Nanobody variants against an AraC-type arabinose-binding/dimerisation domain protein

The target is an AraC-type arabinose-binding/dimerisation domain-containing protein from Bacillota.

Target sequence: MVEQIFKLTGGNDKVVEKVILDENLHYMHVIINQSDGFPEHFTNAVVYMTVVRGIVSLKLSDQDYYAYPAGTVLKIPINTKMVLNNFNPETLELILIKAPPPAELPE

Starting nanobody, numbered sequentially along the chain: DVQLVESGGGLVQAGGSLRLSCAASGFTFNDYFSYWGRQAPGKGREWVSGISPGTGKIAYAKSVKGRFTISRDNAKNTLYLQMNNLKPEDTALYYCARLSPGPGGRFYWGQGTQVTVSS

This is the structural model for those sequences.
């Protein structure tokens, strides 16, 4: 078969998995429950985020929190300050793609 | 005009209880995801609890689960936070909020009510 097949972890338990790490992109899958999230950090690539289930609450750059329900796709610039949380009882499931993938600069 | 007015804060000794209220005007709590948050001096705003529209599914931050209870009174259009077994680390300005629906929905916050827990 010419295609490569990858299977996402199912269910409602916390998952942070790197599904594809190649020269074209990094494909990540995230499942988080209520009160969980990722602390403040800066994006190291352009991030394409798809909300698969639930509602993500994001604090981007100097903005306040905004919420994005399932079916939303966000394009987040590189070097964006980000805080990500699930403030809701429903399971939050995200796909995050970094394309082009983060590069290590020699200097 | 959307308005959220918190009340019920005050000074209480550790182990004590307080009940916070959030009166809403300009919208109906039952139609919106609604929240309590808090901000301690020198810290960022922390999410405390939330309640889903309609069904009233509830979530709590781990630090308050078992001690705090969120509730919604639809007849009075009021959100409550019952806080039991209060600890000095619960000292903060407490805010209620509602979430605007749709992509990029904004949180609309009240001005807050101060809770101070002495040891």
């Amino acid at each position: 078969m010419v295609e490569q097949i990858f299977k996402l972890t199912g269910g409602n338990d916390k998952v942070v998995e790197k599904v594809i790490l190649d020269e074209n992109l990094h494909y990540m899958h995230v499942i988080i429950n209520q009160s969980d999230g990722f602390p403040e950090h800066f994006t190291n690539a352009v991030v394409y985020m798809t909300v698969v289930r639930g509602i993500v609450s994001l604090k981007l750059s100097d903005q306040d929190y905004y919420a994005y329900p399932a079916g939303t796709v966000l394009k987040i610039p590189i070097n964006t300050k980000m805080v990500l949380n699930n403030f809701n009882p429903e399971t939050l499931e995200l796909i995050l793609i970094k394309a082009p993938p983060p590069a290590e600069l020699p200097e | 005009d959307v308005q959220l007015v918190e009340s019920g804060g005050g000074l209480v000794q550790a182990g004590g209880s307080l009940r916070l209220s959030c009166a809403a005007s300009g919208f109906t709590f039952n139609d919106y995801f609604s929240y309590w948050g808090r901000q301690a001096p020198g810290k960022g705003r922390e999410w405390v609890s939330g309640i889903s529209p309609g069904t009233g599914k509830i979530a709590y931050a781990k630090s308050v689960k078992g001690r705090f209870t969120i509730s919604r009174d639809n007849a009075k259009n009021t959100l409550y936070l019952q806080m039991n077994n209060l600890k000095p680390e619960d000292t903060a300005l407490y805010y209620c909020a509602r979430l605007s629906p749709g992509p990029g929905g904004r949180f609309y916050w009240g001005q807050g009510t101060q809770v101070t827990v002495s040891s």

All structures and changes in binding described here are predictions, not measurements.

The first design carries G102->L in CDR3 of the binder. The starting nanobody, which serves as the baseline, cannot be placed reliably on the target, so G102 has no known contacts. Computed binding goes down. The mutant has no reliable pose either, leaving the drop unexplained.

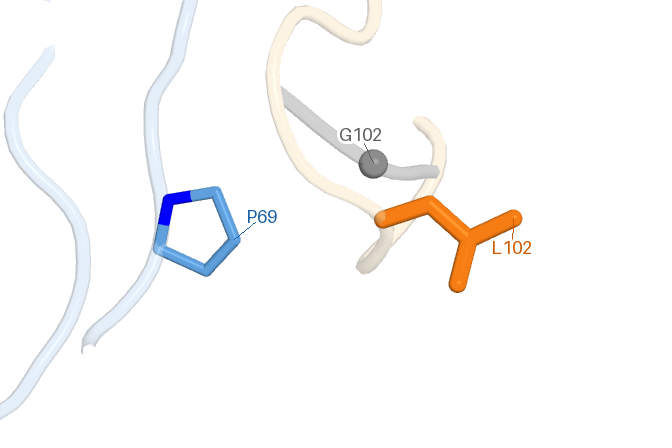
G102->L near target P69, with the old side chain in gray, the new one in orange and target residues in blue. Throughout, dashed lines are the polar contacts of just the one model drawn; the text counts only contacts that most of the models share.

F107->L replaces an aromatic CDR3 residue, whose partners in the baseline are unknown, with a smaller aliphatic one. The result is lower computed binding. No contacts can be assigned to the leucine, but hydrophobicity alone may not be enough at this position.

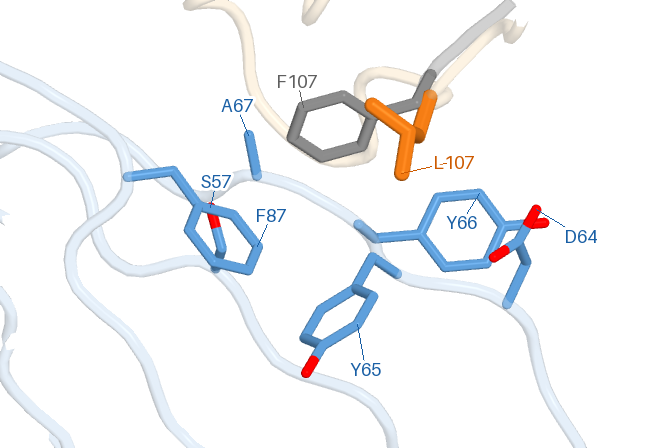
F107->L with target S57, D64, Y65, Y66, A67 and F87.

At the same position, F107->H keeps a flat ring but makes it smaller and more polar. Computed binding falls, and the pose remains uncertain. Together with the leucine result, this suggests that both the shape and the nonpolar character of phenylalanine are useful.

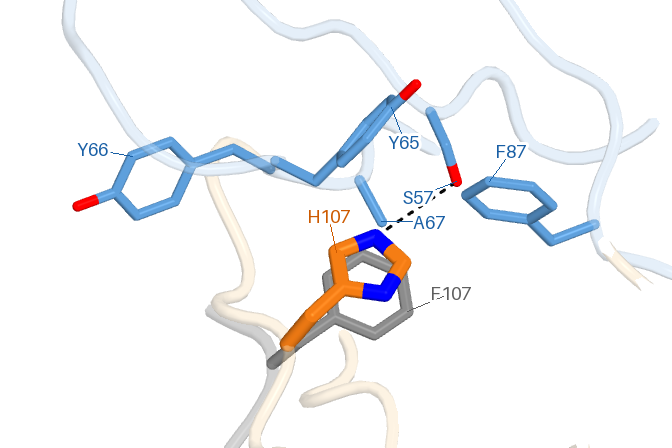
F107->H with target S57, Y65, Y66, A67 and F87.

L99->F puts an aromatic ring near the start of CDR3, where the leucine has no assignable contacts. This takes computed binding down. The ring may be too bulky, although there is no dependable complex in which to check.

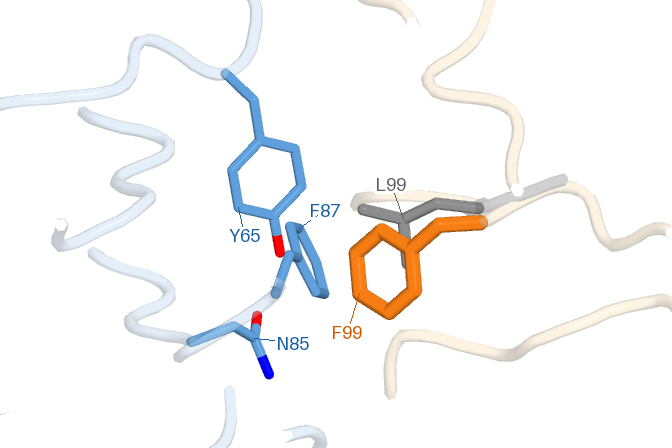
L99->F with target Y65, N85 and F87, the old binder superimposed on the new pose.

In CDR2, S52->T adds a methyl group while retaining the hydroxyl of a serine whose partners are undefined. Computed binding drops below the baseline. The placement stays ambiguous and offers no reason why so conservative a mutation is disfavored.

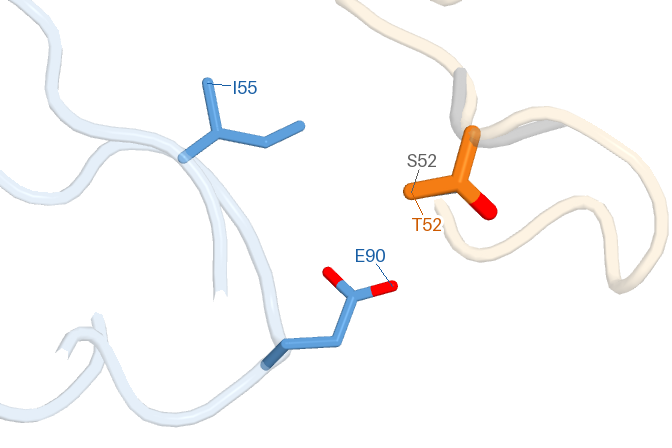
S52->T with target I55 and E90, the old binder superimposed on the new pose.

G105->D introduces a negative charge at a CDR3 glycine, again with no established contacts. Computed binding goes down, with the pose still unresolved. Either the charge or the loss of glycine's backbone freedom could be responsible.

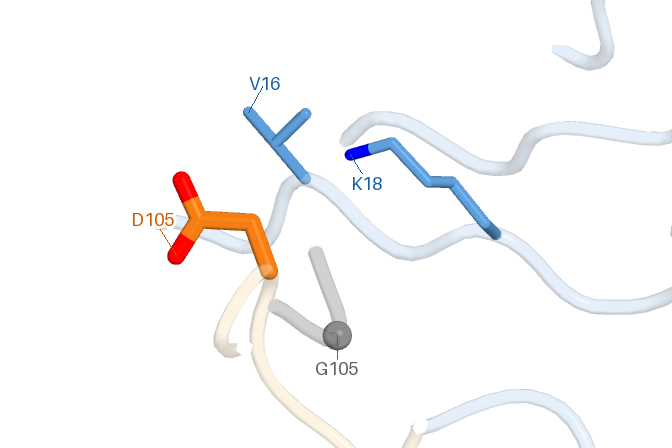
G105->D with target V16 and K18, the old binder superimposed on the new pose.

G104->M gives the neighboring glycine, equally unplaced, a long and flexible nonpolar side chain. The mutation lowers computed binding. No trustworthy interface emerges, so there is no sign that the methionine finds a surface to rest on.

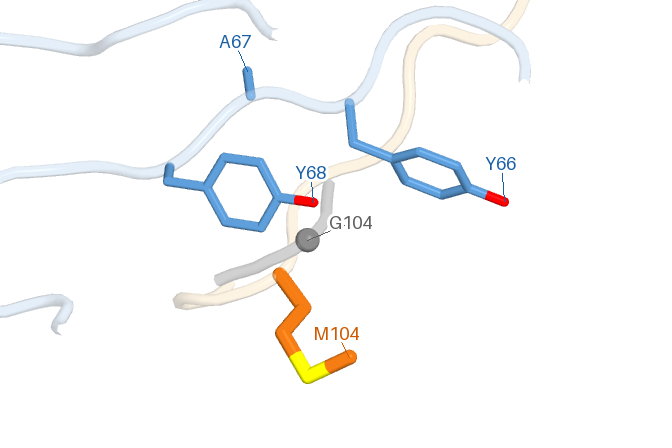
G104->M with target Y66, A67 and Y68.

L99->I/G102->D alters two CDR3 residues of unknown contacts, moving a side-chain branch closer to the backbone at one and adding a carboxylate at the other. Computed binding declines. The pose is still undetermined, and the loss cannot be assigned to either mutation alone.

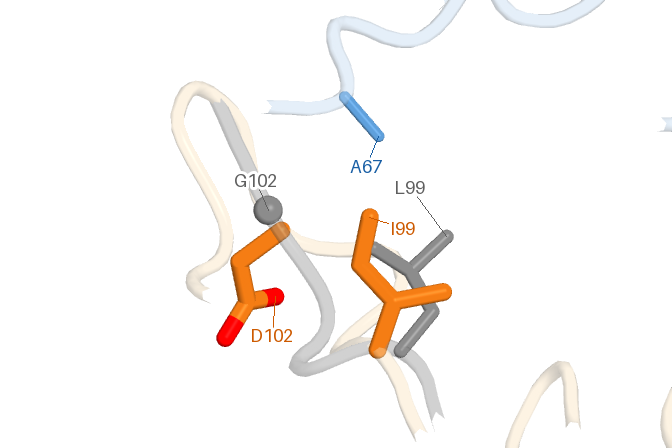
L99->I/G102->D with target A67.

G102->F places a large aromatic side chain on the glycine varied earlier, with the starting nanobody still the baseline. Computed binding moves down, and no clear pose appears. Every replacement tried for G102, alone or in a pair, is disfavored, which may mean that the loop needs a conformation most accessible to glycine.

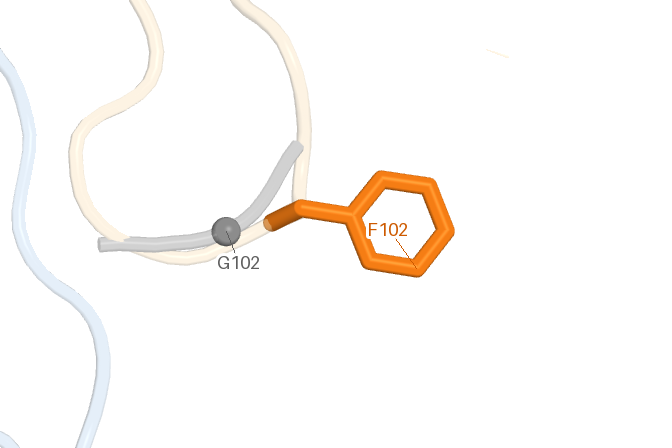
G102->F, with no target residue near enough to be drawn.

S34->M/G104->P combines a larger nonpolar residue in CDR1 with a backbone-constraining proline in CDR3. Neither original residue has defined contacts. Computed binding goes up, and this design becomes the baseline, carrying both mutations forward. The nanobody now has a credible pose, in which P104 lies against target Y66 and Y68 while M34 makes no consistent contact with the target. Proline rings often stack well on aromatic side chains, and this one may also hold CDR3 in a suitable shape. M34 could contribute indirectly through packing within the nanobody, however, and the two effects are not separated.

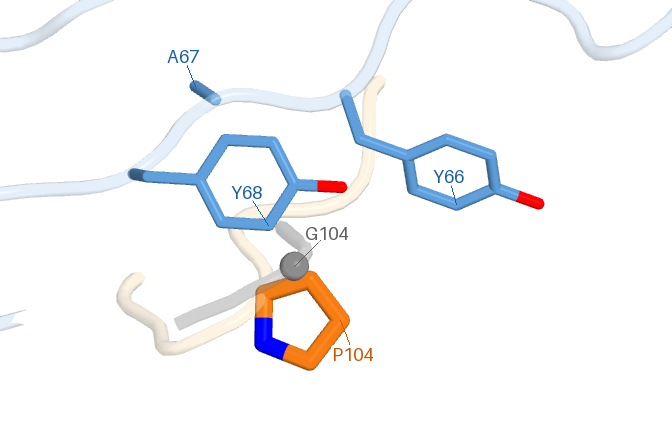
G104->P with target Y66, A67 and Y68.

A59->R puts a long, positively charged side chain in CDR2, where the alanine sits against target Q34, N88 and P89. Computed binding goes down sharply. The nanobody loses its well-defined pose, so the arginine has no assignable partners. A likely reason is that the two surfaces meet closely here, leaving room for a methyl group but not for arginine.

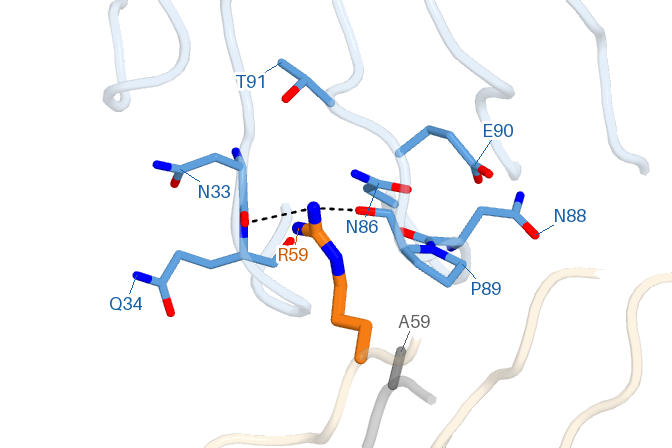
A59->R with target N33, Q34, N86, N88, P89, E90 and T91.

F33->W enlarges a CDR1 aromatic residue that touches target I55 and N88. Computed binding is essentially unchanged, and the baseline keeps F33. The tryptophan retains both contacts and also reaches target P89. The site appears to accept a larger ring without rewarding it, so an added contact need not mean a better design.

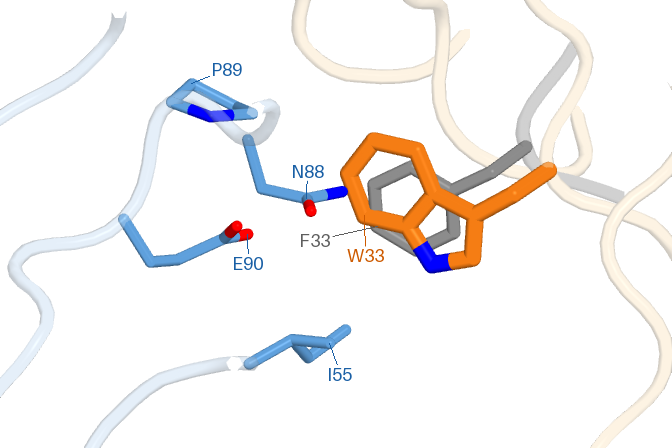
F33->W with target I55, N88, P89 and E90.

Y35->L/I58->Y removes an aromatic residue from CDR1 and adds one to CDR2. In the baseline, Y35 rests on target F87 and N88 and hydrogen bonds to N88, whereas I58 only grazes target Q34 and P89. A large fall in computed binding follows, and the complex can no longer be modelled with confidence. Leucine can supply neither the ring nor the hydroxyl of Y35, which is a plausible cause. The bulky tyrosine at position 58 may also interfere, and neither mutation is tested alone.

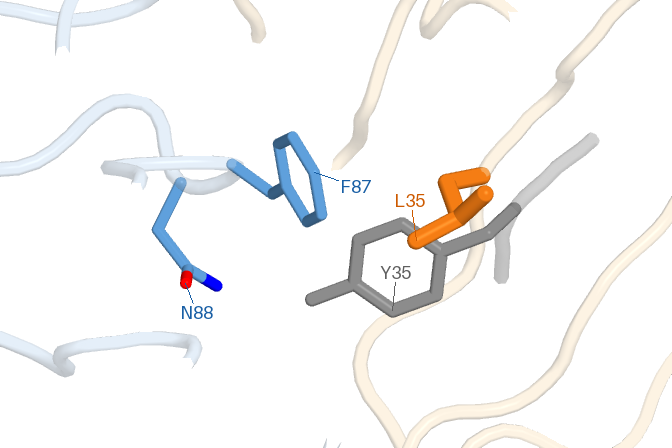
Y35->L with target F87 and N88.

P104->I exchanges the CDR3 proline that contacts target Y66 and Y68 for a branched hydrophobic residue. Computed binding drops steeply, and the pose becomes uncertain even though M34 is still present. Since methionine at position 104 is also disfavored in the starting nanobody, nonpolar bulk does not seem to be what this site needs. Proline's compact ring, its restraint on the backbone, or both probably matter more.

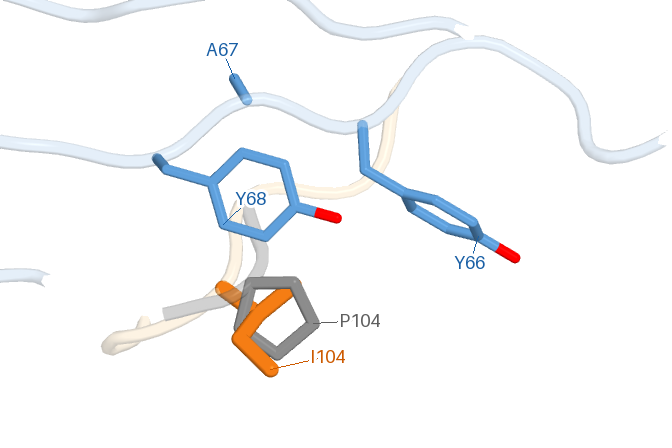
P104->I with target Y66, A67 and Y68.

A59->V adds two methyl groups to the CDR2 alanine facing target Q34, N88 and P89. Computed binding goes down, though less than with arginine. The valine touches the same target residues, but in CDR3, binder P103 loses its contact with target T72. The extra bulk may shift the nanobody enough to loosen another part of the interface. Both replacements of A59 are consistent with a tight limit on size.

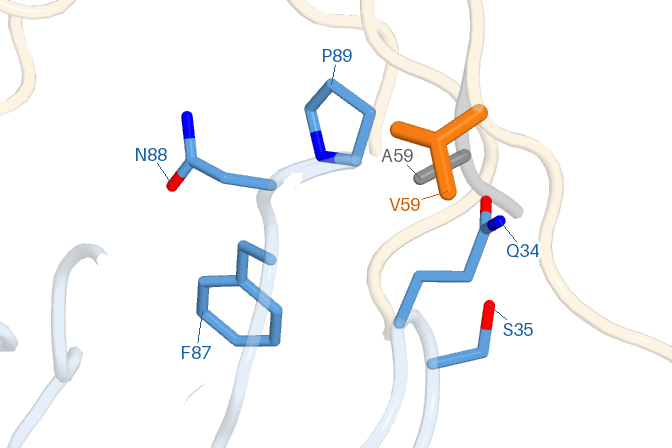
A59->V with target Q34, S35, F87, N88 and P89.

F33->Y adds a hydroxyl to the CDR1 ring that lies against target I55 and N88. Computed binding goes up by a large margin, and Y33 joins M34 and P104 in the baseline. The tyrosine preserves the existing contacts and also touches target E90, forming a hydrogen bond to it. A tyrosine hydroxyl is a good donor for a glutamate carboxylate. Because the larger tryptophan brings no benefit, the gain probably comes from this well-placed polar group rather than from added size.

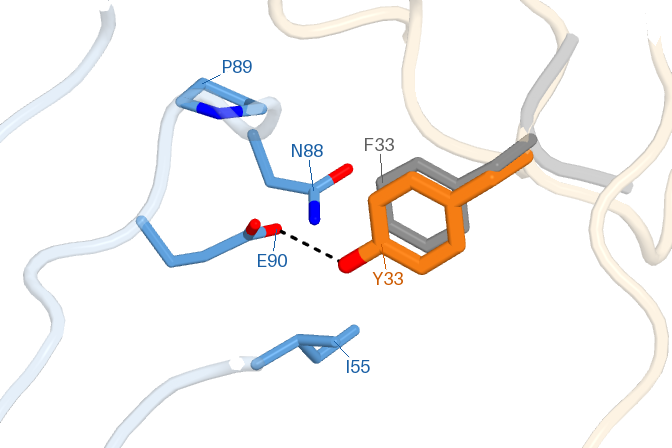
F33->Y with target I55, N88, P89 and E90.

I58->T substitutes a smaller, polar, similarly branched residue for the CDR2 isoleucine that lightly brushes target Q34 and P89. Computed binding rises, and the mutation is kept. T58 makes a backbone hydrogen bond to target Q34. As the bond uses the main chain, the threonine side chain probably acts indirectly, perhaps by letting this stretch of CDR2 settle closer to the target.

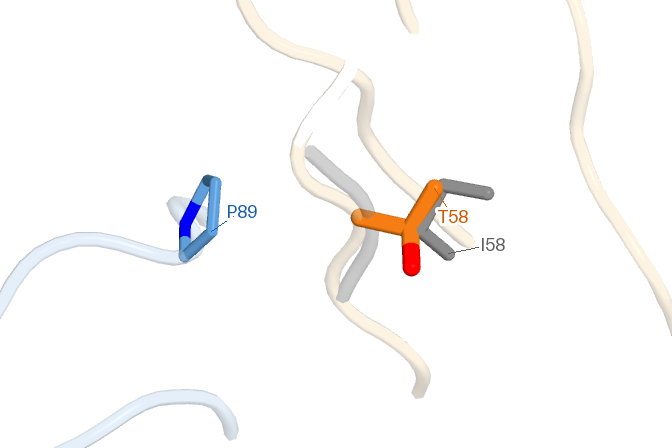
I58->T with target P89.

The best design of the series is therefore F33->Y/S34->M/I58->T/G104->P. Its computed binding is far above that of the starting nanobody, and its interface is predicted with confidence.

Final sequence: DVQLVESGGGLVQAGGSLRLSCAASGFTFNDYYMYWGRQAPGKGREWVSGISPGTGKTAYAKSVKGRFTISRDNAKNTLYLQMNNLKPEDTALYYCARLSPGPPGRFYWGQGTQVTVSS

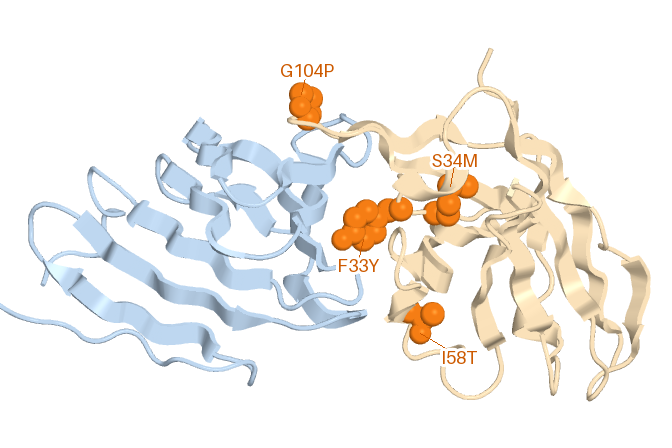
The whole final complex, with the target in pale blue, the binder in pale orange and the side chains that differ from the start as orange spheres.

The predictions favor a binder that covers two neighboring parts of this target. The first comprises the target loop from F87 to E90, together with I55 and Q34 to D36. It suits aromatic side chains that can also hydrogen bond: binder Y33 rests on target I55 and N88 and bonds to E90, while binder Y35 contacts target F87 and bonds to N88. CDR2 does best with a small alanine at position 59 and threonine at 58, alongside K57, which meets target P89. The binder's framework also takes part, with W47 against target S35 and F87, the Y60 backbone bonded to target Q34, and K62 in a salt bridge with target D36.

The second part is the tyrosine-rich target segment from Y65 to Y68, with nearby T72, which CDR3 engages. Here the predictions favor proline at binder position 104, against target Y66 and Y68, and phenylalanine at 107, across target Y65, Y66 and A67. Binder L99 touches target A67, and binder G105 forms a main-chain hydrogen bond with that residue's backbone. These contacts may explain why mutations at 99, 105 and 107 lower computed binding, although they are tested only in the starting nanobody. Binder R106 lies against and hydrogen bonds to target Y66, and binder P103 contacts target T72.

The changes to avoid in the binder, according to the predictions, are larger residues at 59, methionine or isoleucine at 104, smaller substitutes for F107, phenylalanine at 99, threonine at 52, the pair Y35->L/I58->Y, and the side chains tried in place of G102 and G105. What they favor is a close fit, with small residues where the surfaces meet, a proline against the target's tyrosines, and aromatic rings whose hydroxyls reach polar partners.